# Shaping a minibinder against a CHAD domain protein

A lone tyrosine sits near one end of a long, leucine-rich helical surface on the target, a CHAD domain-containing protein from a Betaproteobacteria bacterium. Arginines lie nearby, while a histidine and two acidic residues mark the far end. Every structure and binding effect described here is calculated, and none is measured.

Target sequence: MTPRERADRAKLILDDPVFAHAFADIREQLVAKLEMCPVGDVEAQHDLTLTLQLLKQLRTQLARYCEEIVLDNAKARQESWLRRAKQSLTT

Starting binder sequence: DKDSNELLAELLIPMFKKLLRSKLKRKGKEGEEDELIEEYKKLMKEEAGKFPNPEVILTFYFEIKIDITSSKDITPEEIKKRKKKVVKKAK

Modelled complex:
Amino acid sequence: MTPRERADRAKLILDDPVFAHAFADIREQLVAKLEMCPVGDVEAQHDLTLTLQLLKQLRTQLARYCEEIVLDNAKARQESWLRRAKQSLTT
Amino acid sequence: DKDSNELLAELLIPMFKKLLRSKLKRKGKEGEEDELIEEYKKLMKEEAGKFPNPEVILTFYFEIKIDITSSKDITPEEIKKRKKKVVKKAK
Repeated sequence: MTPRERADRAKLILDDPVFAHAFADIREQLVAKLEMCPVGDVEAQHDLTLTLQLLKQLRTQLARYCEEIVLDNAKARQESWLRRAKQSLTT
Repeated sequence: DKDSNELLAELLIPMFKKLLRSKLKRKGKEGEEDELIEEYKKLMKEEAGKFPNPEVILTFYFEIKIDITSSKDITPEEIKKRKKKVVKKAK
């Protein structure tokens, strides 16, 4: 899978309102379970916290795939701008 | 779509592996996770193109994770049962 194809698919997932609702529902369930988790139950707190971090990491990774194309475009614009600026200073 | 489902499956497999290993290690059952991981990989890879949309895969993943946080023992048969339940709910 090329980076562009990966970014396009990641964007489709992130823009899908059905996915967004499922993501939000799962997050709410995890937060509710964490809110009801006794502070002394270290195993449950660790598992719930790790699960929330992994859920966030999934969404963040999809966003990073989309950003890879944006960063590549910005890098190309920056390099063009720096090339033009360098030519102005040297001439 | 099928390519979006496959992308999610690829991202979710290492997350499942990490959480399952952490849970089983704490219960003194380290080494029992390999069969469960391979069954999960099989279900996610072989079934990803058969799910109509990405939220079914997300729900399937987190149904299993919620059971892990409630300290239930997870077997390959339970994973298959959860897949069938999630597919039914998505209809």

The 91-residue binder meets this surface with its first and third helices. Each trial is compared with the baseline, the best design up to that point. Residues belong to the binder unless marked as the target's.

## Asp3Leu and Leu19Arg

Under leucine in place of Asp3 and arginine in place of Leu19, predicted binding is far worse, and no reliable complex emerges. Asp3 normally forms a salt bridge with target Arg9, and Leu19 rests on target Leu50, Thr51 and Leu54. Putting a charge on that largely nonpolar patch is probably costly.

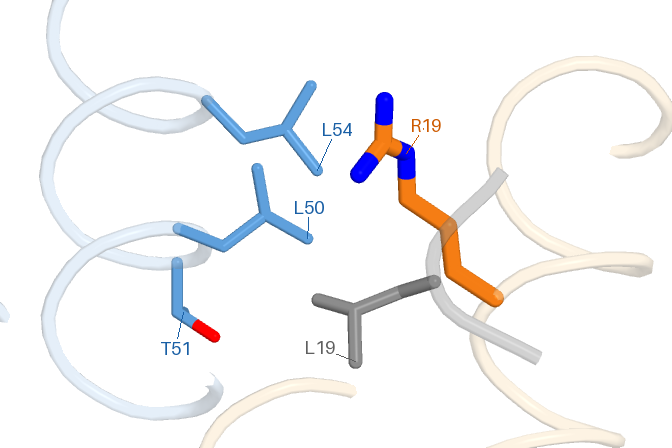
Arginine in place of Leu19 by target Leu50, Thr51 and Leu54, with the old side chain gray, the new orange and target residues blue. The close-ups each come from a single predicted structure, whose polar contacts are dashed; the text follows the consensus of the predictions, so the two can differ.

## Leu12Ser and Leu58Ile

With serine in place of Leu12 and isoleucine in place of Leu58, the modelled complex seems far more loosely bound, its arrangement uncertain. In the baseline, Leu12 touches target Leu58, while the binder's own Leu58 nestles among target Phe19, Ala22, Phe23 and Ile26. Isoleucine branches nearer the backbone and may fit poorly, though serine could share the blame.

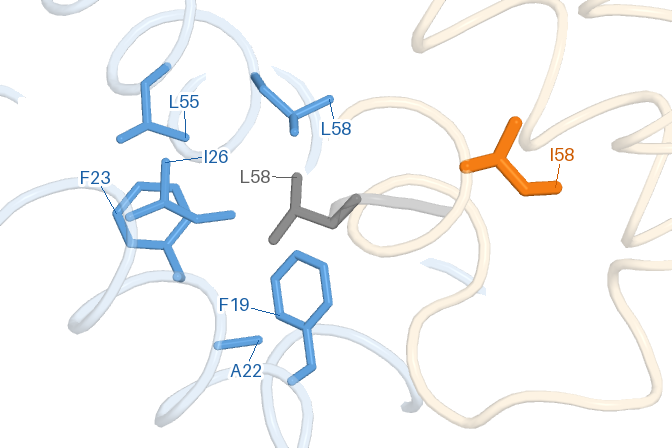
Isoleucine in place of Leu58, overlaid on the earlier pose, near target Phe19, Ala22, Phe23 and Ile26.

## Leu7Phe and Met15Lys

In the variant with phenylalanine in place of Leu7 and lysine in place of Met15, the predicted association is much weaker, without a dependable pose. Leu7 ordinarily lies against target Arg6, Arg9 and Ala10, and Met15 against target Leu54, Gln57 and Leu58. Lysine may bury a charge between those leucines, but its effect is not isolated.

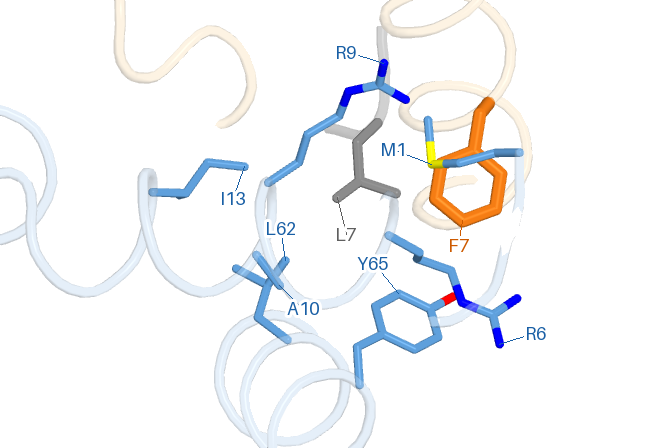
Phenylalanine in place of Leu7, overlaid on the earlier pose, near target Arg6, Arg9 and Ala10.

## Asp3Leu and Lys23Thr

Under leucine in place of Asp3 and threonine in place of Lys23, computed binding is worse. Leucine touches target Met1 and Arg9 but forfeits the salt bridge, and threonine removes a positive charge near target Glu43 and Asp47. Both plausibly spoil the charge match. This complex still holds together, which implicates Arg19 in the first trial's larger loss.

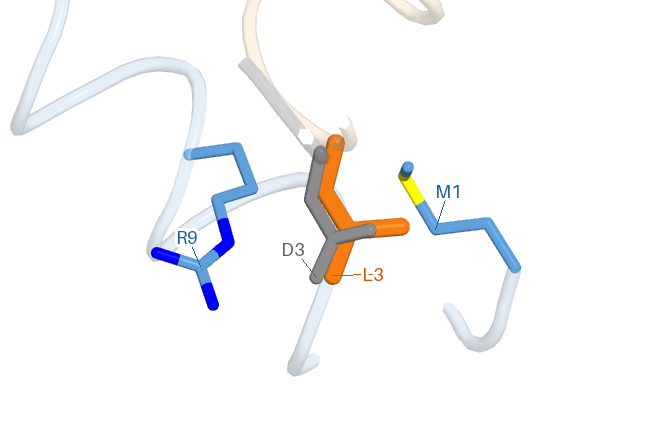
Leucine in place of Asp3 beside target Met1 and Arg9.

## Glu55Ala and Lys65Leu

With alanine in place of Glu55 and leucine in place of Lys65, the modelled complex seems more tightly bound. On the third helix, Ala55 keeps contact with target Val18 but leaves target Ala22, and Leu65 takes over lysine's contact with target Thr51. The benefit may come from shedding charges that are expensive to strip of water. Both substitutions enter the baseline.

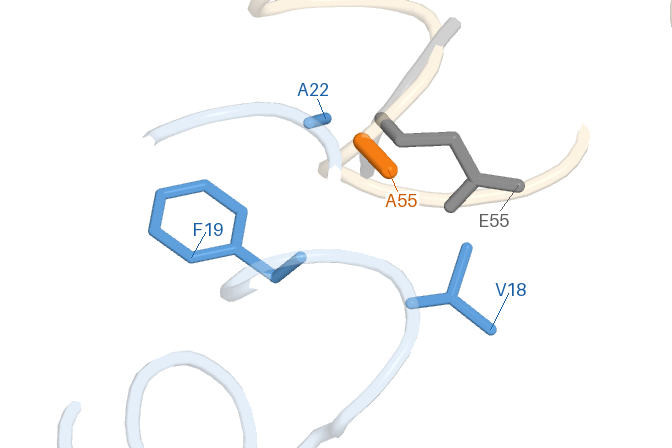
Alanine in place of Glu55 near target Val18, Phe19 and Ala22.

## Asp1Pro and Leu12Trp

In the variant with proline in place of Asp1 and tryptophan in place of Leu12, the predicted interaction is far weaker. The binder's tip loses a salt bridge to target Arg9, and position 12 loses target Leu58. Neither newcomer finds a lasting partner, and tryptophan may simply be too bulky.

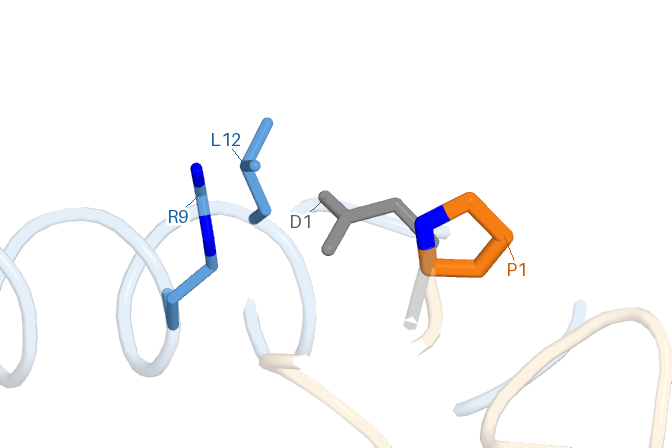
Proline in place of Asp1 near target Arg9 and Leu12.

## Leu7Asp and Ile68Thr

Under aspartate in place of Leu7 and threonine in place of Ile68, predicted binding is far worse, and the binder cannot be placed reliably. Ile68 only grazes target Asp47, whereas Leu7 covers target Arg6, Arg9, Ala10 and Tyr65. I suspect position 7 needs nonpolar bulk, despite the neighbouring arginines.

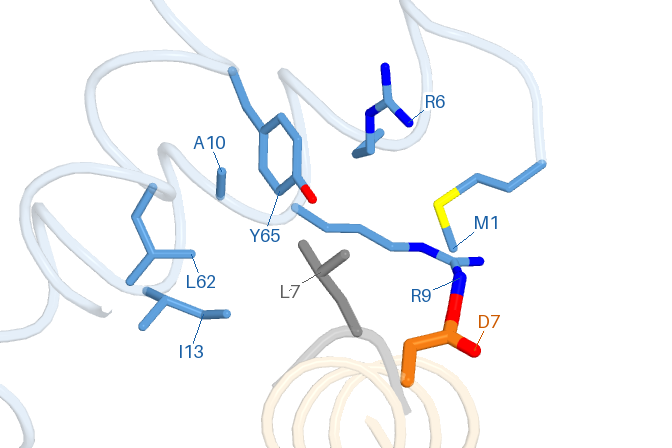
Aspartate in place of Leu7 near target Arg6, Arg9, Ala10 and Tyr65.

## Leu7Tyr, Leu11Ile and Pro54Glu

With tyrosine in place of Leu7, isoleucine in place of Leu11 and glutamate in place of Pro54, the modelled complex seems looser. Tyrosine reaches further and hydrogen-bonds to the backbone of target Arg6 and Ala10. However, Ile11 keeps only target Tyr65, abandoning target Leu58, Gln61 and Leu62. Glu54 pairs with target Arg9 while Asp3 loses it. These losses may outweigh the gains.

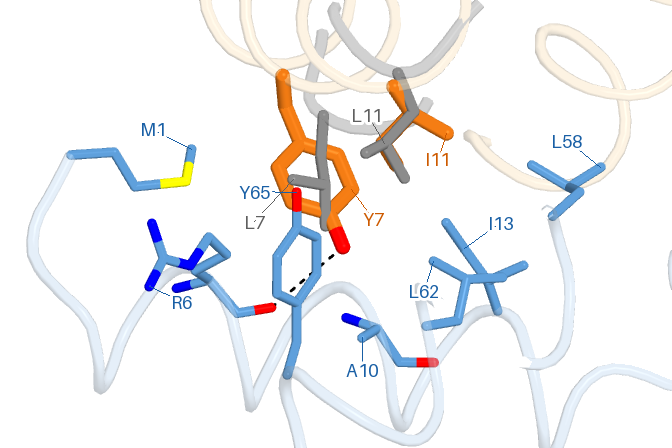
Tyrosine in place of Leu7 and isoleucine in place of Leu11 near target Arg6, Ala10, Leu62 and Tyr65.

## Met15Val and Arg26Lys

In the variant with valine in place of Met15 and lysine in place of Arg26, the predicted association is about as strong as in the baseline, which stays. Valine retains only target Leu54. Lysine preserves the hydrogen bond to target His46 and salt bridge to target Asp47, and also bonds to target Glu43's backbone. Either positive side chain apparently serves.

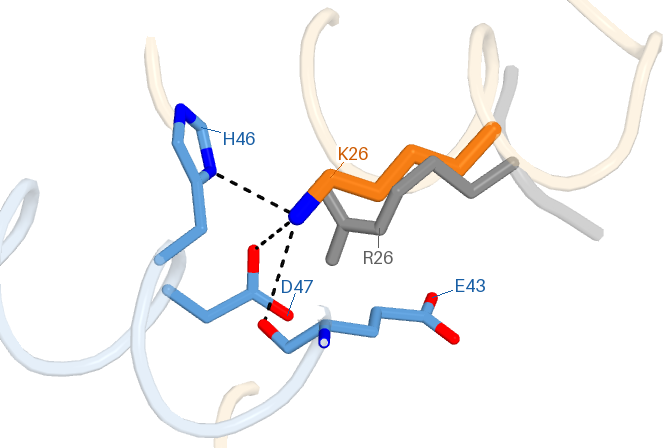
Lysine in place of Arg26 beside target Glu43, His46 and Asp47.

## Leu12Asn, Lys18Gln and Ile68Ala

Under asparagine in place of Leu12, glutamine in place of Lys18 and alanine in place of Ile68, computed binding is essentially unaffected, and the baseline stands. Asn12 largely withdraws from target Leu58, so that contact looks dispensable. Positions 18 and 68 remain peripheral. This makes Ile58 and Asp7 likelier causes of the earlier losses.

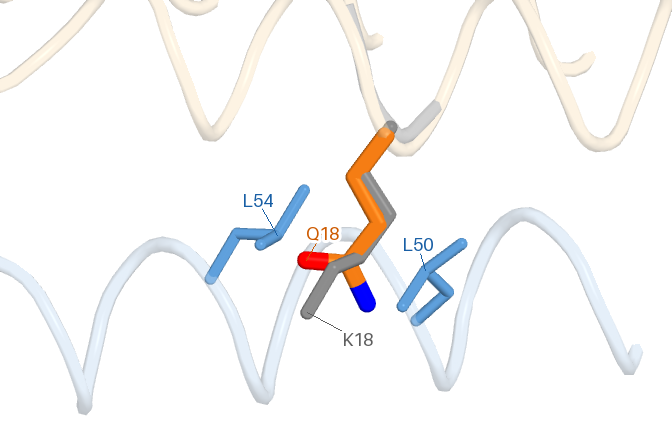
Glutamine in place of Lys18 near target Leu50 and Leu54.

## Asp1Asn and Ser22Asp

With asparagine in place of Asp1 and aspartate in place of Ser22, the modelled complex seems tighter. Where serine hardly reaches the target, Asp22 hydrogen-bonds to target His46 and leans on target Leu50. That may outweigh its closeness to the like-charged target Asp47, Arg26's lost hydrogen bond and position 1's lost salt bridge. Both substitutions are kept.

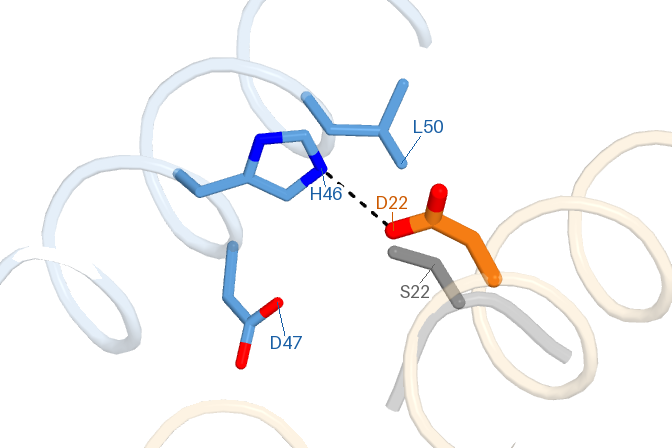
Aspartate in place of Ser22 beside target His46, Asp47 and Leu50.

## Leu12Asn and Lys18Glu

In the variant with asparagine in place of Leu12 and glutamate in place of Lys18, the predicted interaction is weaker. Asn12 again retreats from target Leu58, and Leu11 loses it too. Asparagine was tolerated on the previous baseline, so suspicion falls on Glu18, perhaps repelled by the new Asp22 one turn away. Its faint target contacts explain little.

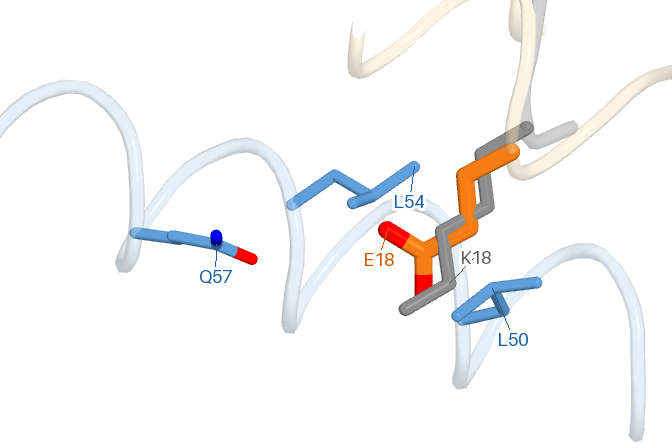
Glutamate in place of Lys18 near target Leu50, Leu54 and Gln57.

## Pro54Gln and Phe62Lys

Under glutamine in place of Pro54 and lysine in place of Phe62, predicted binding is about the same, so neither is adopted. Gln54 lets go of target Ile13 and Phe19. Lys62 gives up target Thr51 and Leu55, but keeps target Ile26 and forms a salt bridge with target Asp25, which may compensate.

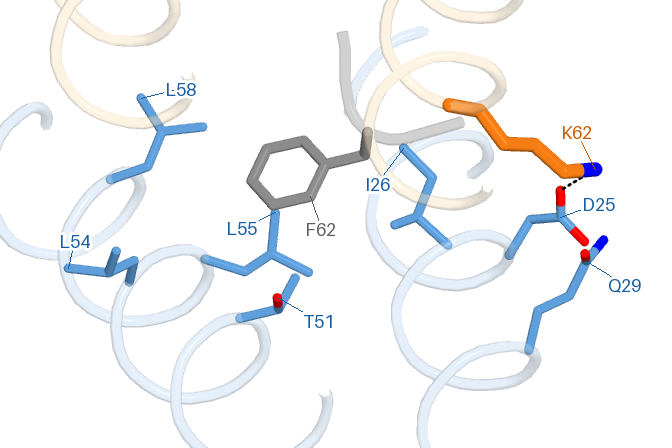
Lysine in place of Phe62 near target Asp25, Ile26, Thr51 and Leu55.

## Leu7Phe, Lys18Ile and Leu19Phe

With phenylalanine in place of Leu7, isoleucine in place of Lys18 and phenylalanine in place of Leu19, the modelled complex seems more tightly bound. Phe7 keeps leucine's partners and adds target Met1, Ile13 and Leu62. Phe19 spreads from target Leu50 onto target Asp47 and Leu54, while Ile18 stays marginal. Broader packing probably helps, though credit cannot be divided. All three are carried forward, and Lys15 now looks like the third trial's problem.

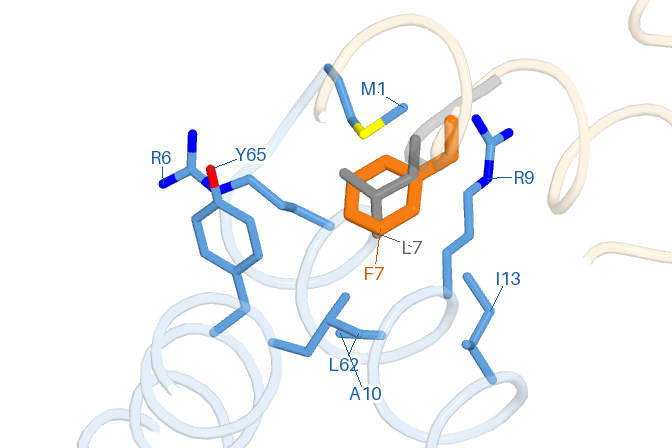
Phenylalanine in place of Leu7 among target Met1, Arg6, Arg9, Ile13, Leu62 and Tyr65.

## Asp3Glu and Pro54Leu

In the variant with glutamate in place of Asp3 and leucine in place of Pro54, the predicted association is weaker. Glu3 keeps the salt bridge to target Arg9, and Leu54 adds target Asp16 to its contact with target Ile13. Yet Ala55 loses target Val18 and Leu58 loses target Phe23, suggesting that the third helix sits less snugly.

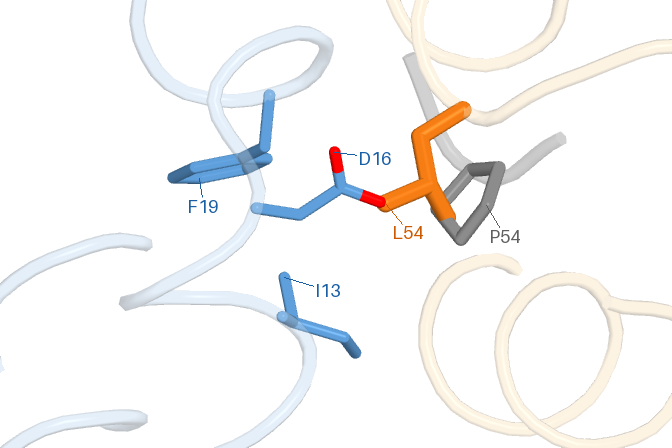
Leucine in place of Pro54 near target Ile13, Asp16 and Phe19.

## Asp3Glu, Pro54Leu and Glu63Lys

Under glutamate in place of Asp3, leucine in place of Pro54 and lysine in place of Glu63, computed binding is worse. Position 63 has no stable target contact either way. Glu3 now only brushes target Arg9, Arg26 loses its salt bridge to target Glu43, and Ala55 again leaves target Val18.

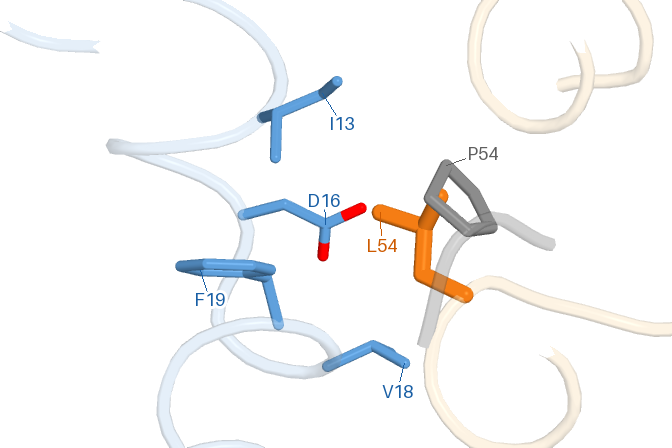
Leucine in place of Pro54 near target Ile13, Asp16, Val18 and Phe19.

## Asp3Glu, Pro14Glu and Pro54Leu

With glutamate in place of Asp3, glutamate in place of Pro14 and leucine in place of Pro54, the modelled complex seems looser. Position 14 stays off the target. Glu3 holds target Arg9, yet Ala55, Leu58 and Phe62 all lose contacts. That points toward Leu54, although it is never tested without Glu3.

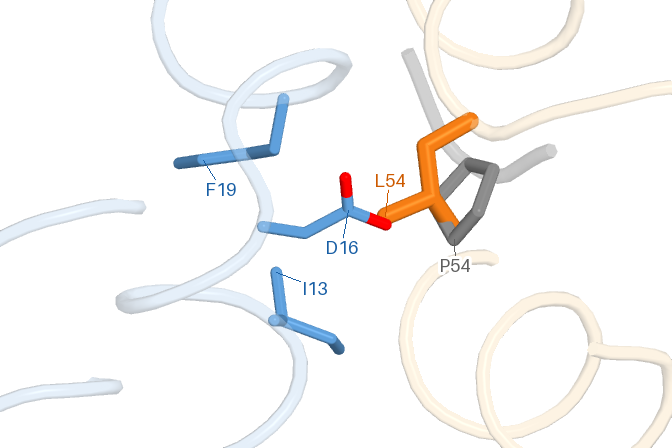
Leucine in place of Pro54 beside target Ile13, Asp16 and Phe19.

## What the target wants

The best design carries Asn1, Phe7, Ile18, Phe19, Asp22, Ala55 and Leu65, and is predicted to bind far better than the starting one.

Final binder sequence: NKDSNEFLAELLIPMFKIFLRDKLKRKGKEGEEDELIEEYKKLMKEEAGKFPNPAVILTFYFEILIDITSSKDITPEEIKKRKKKVVKKAK

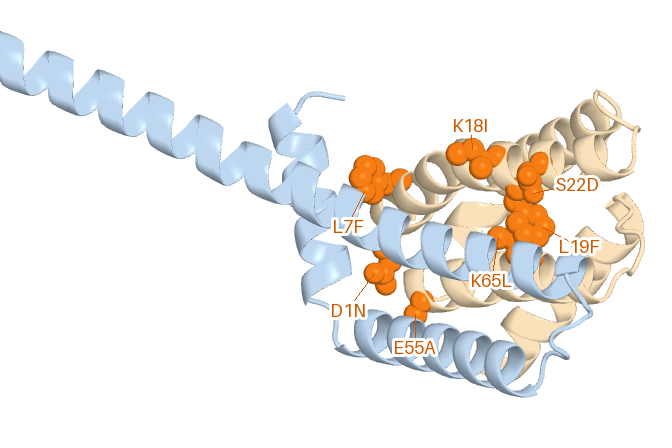
The final complex, target pale blue and binder pale orange, with side chains that differ from the start as orange spheres.

The predictions favor a nonpolar core: phenylalanine at binder positions 7 and 19, leucine at 11 against target Leu58, Leu62 and Tyr65, and methionine or valine at 15. On the third helix, they favor leucine at 58 beside target Phe19 and Phe23, with uncharged residues at 55 and 65. Position 62 accepts phenylalanine or a lysine that reaches target Asp25.

At the ends, they favor complementary polar groups: Asp3 facing target Arg9, Asp22 facing target His46, and a positive residue at 26 facing target Glu43 and Asp47.

They disfavor aspartate at 7, lysine at 15, arginine at 19, glutamate at 18, tryptophan at 12, isoleucine at 11 or 58, and leucine at 3 or 54. Each of these comes with other substitutions, so its individual cost remains an inference.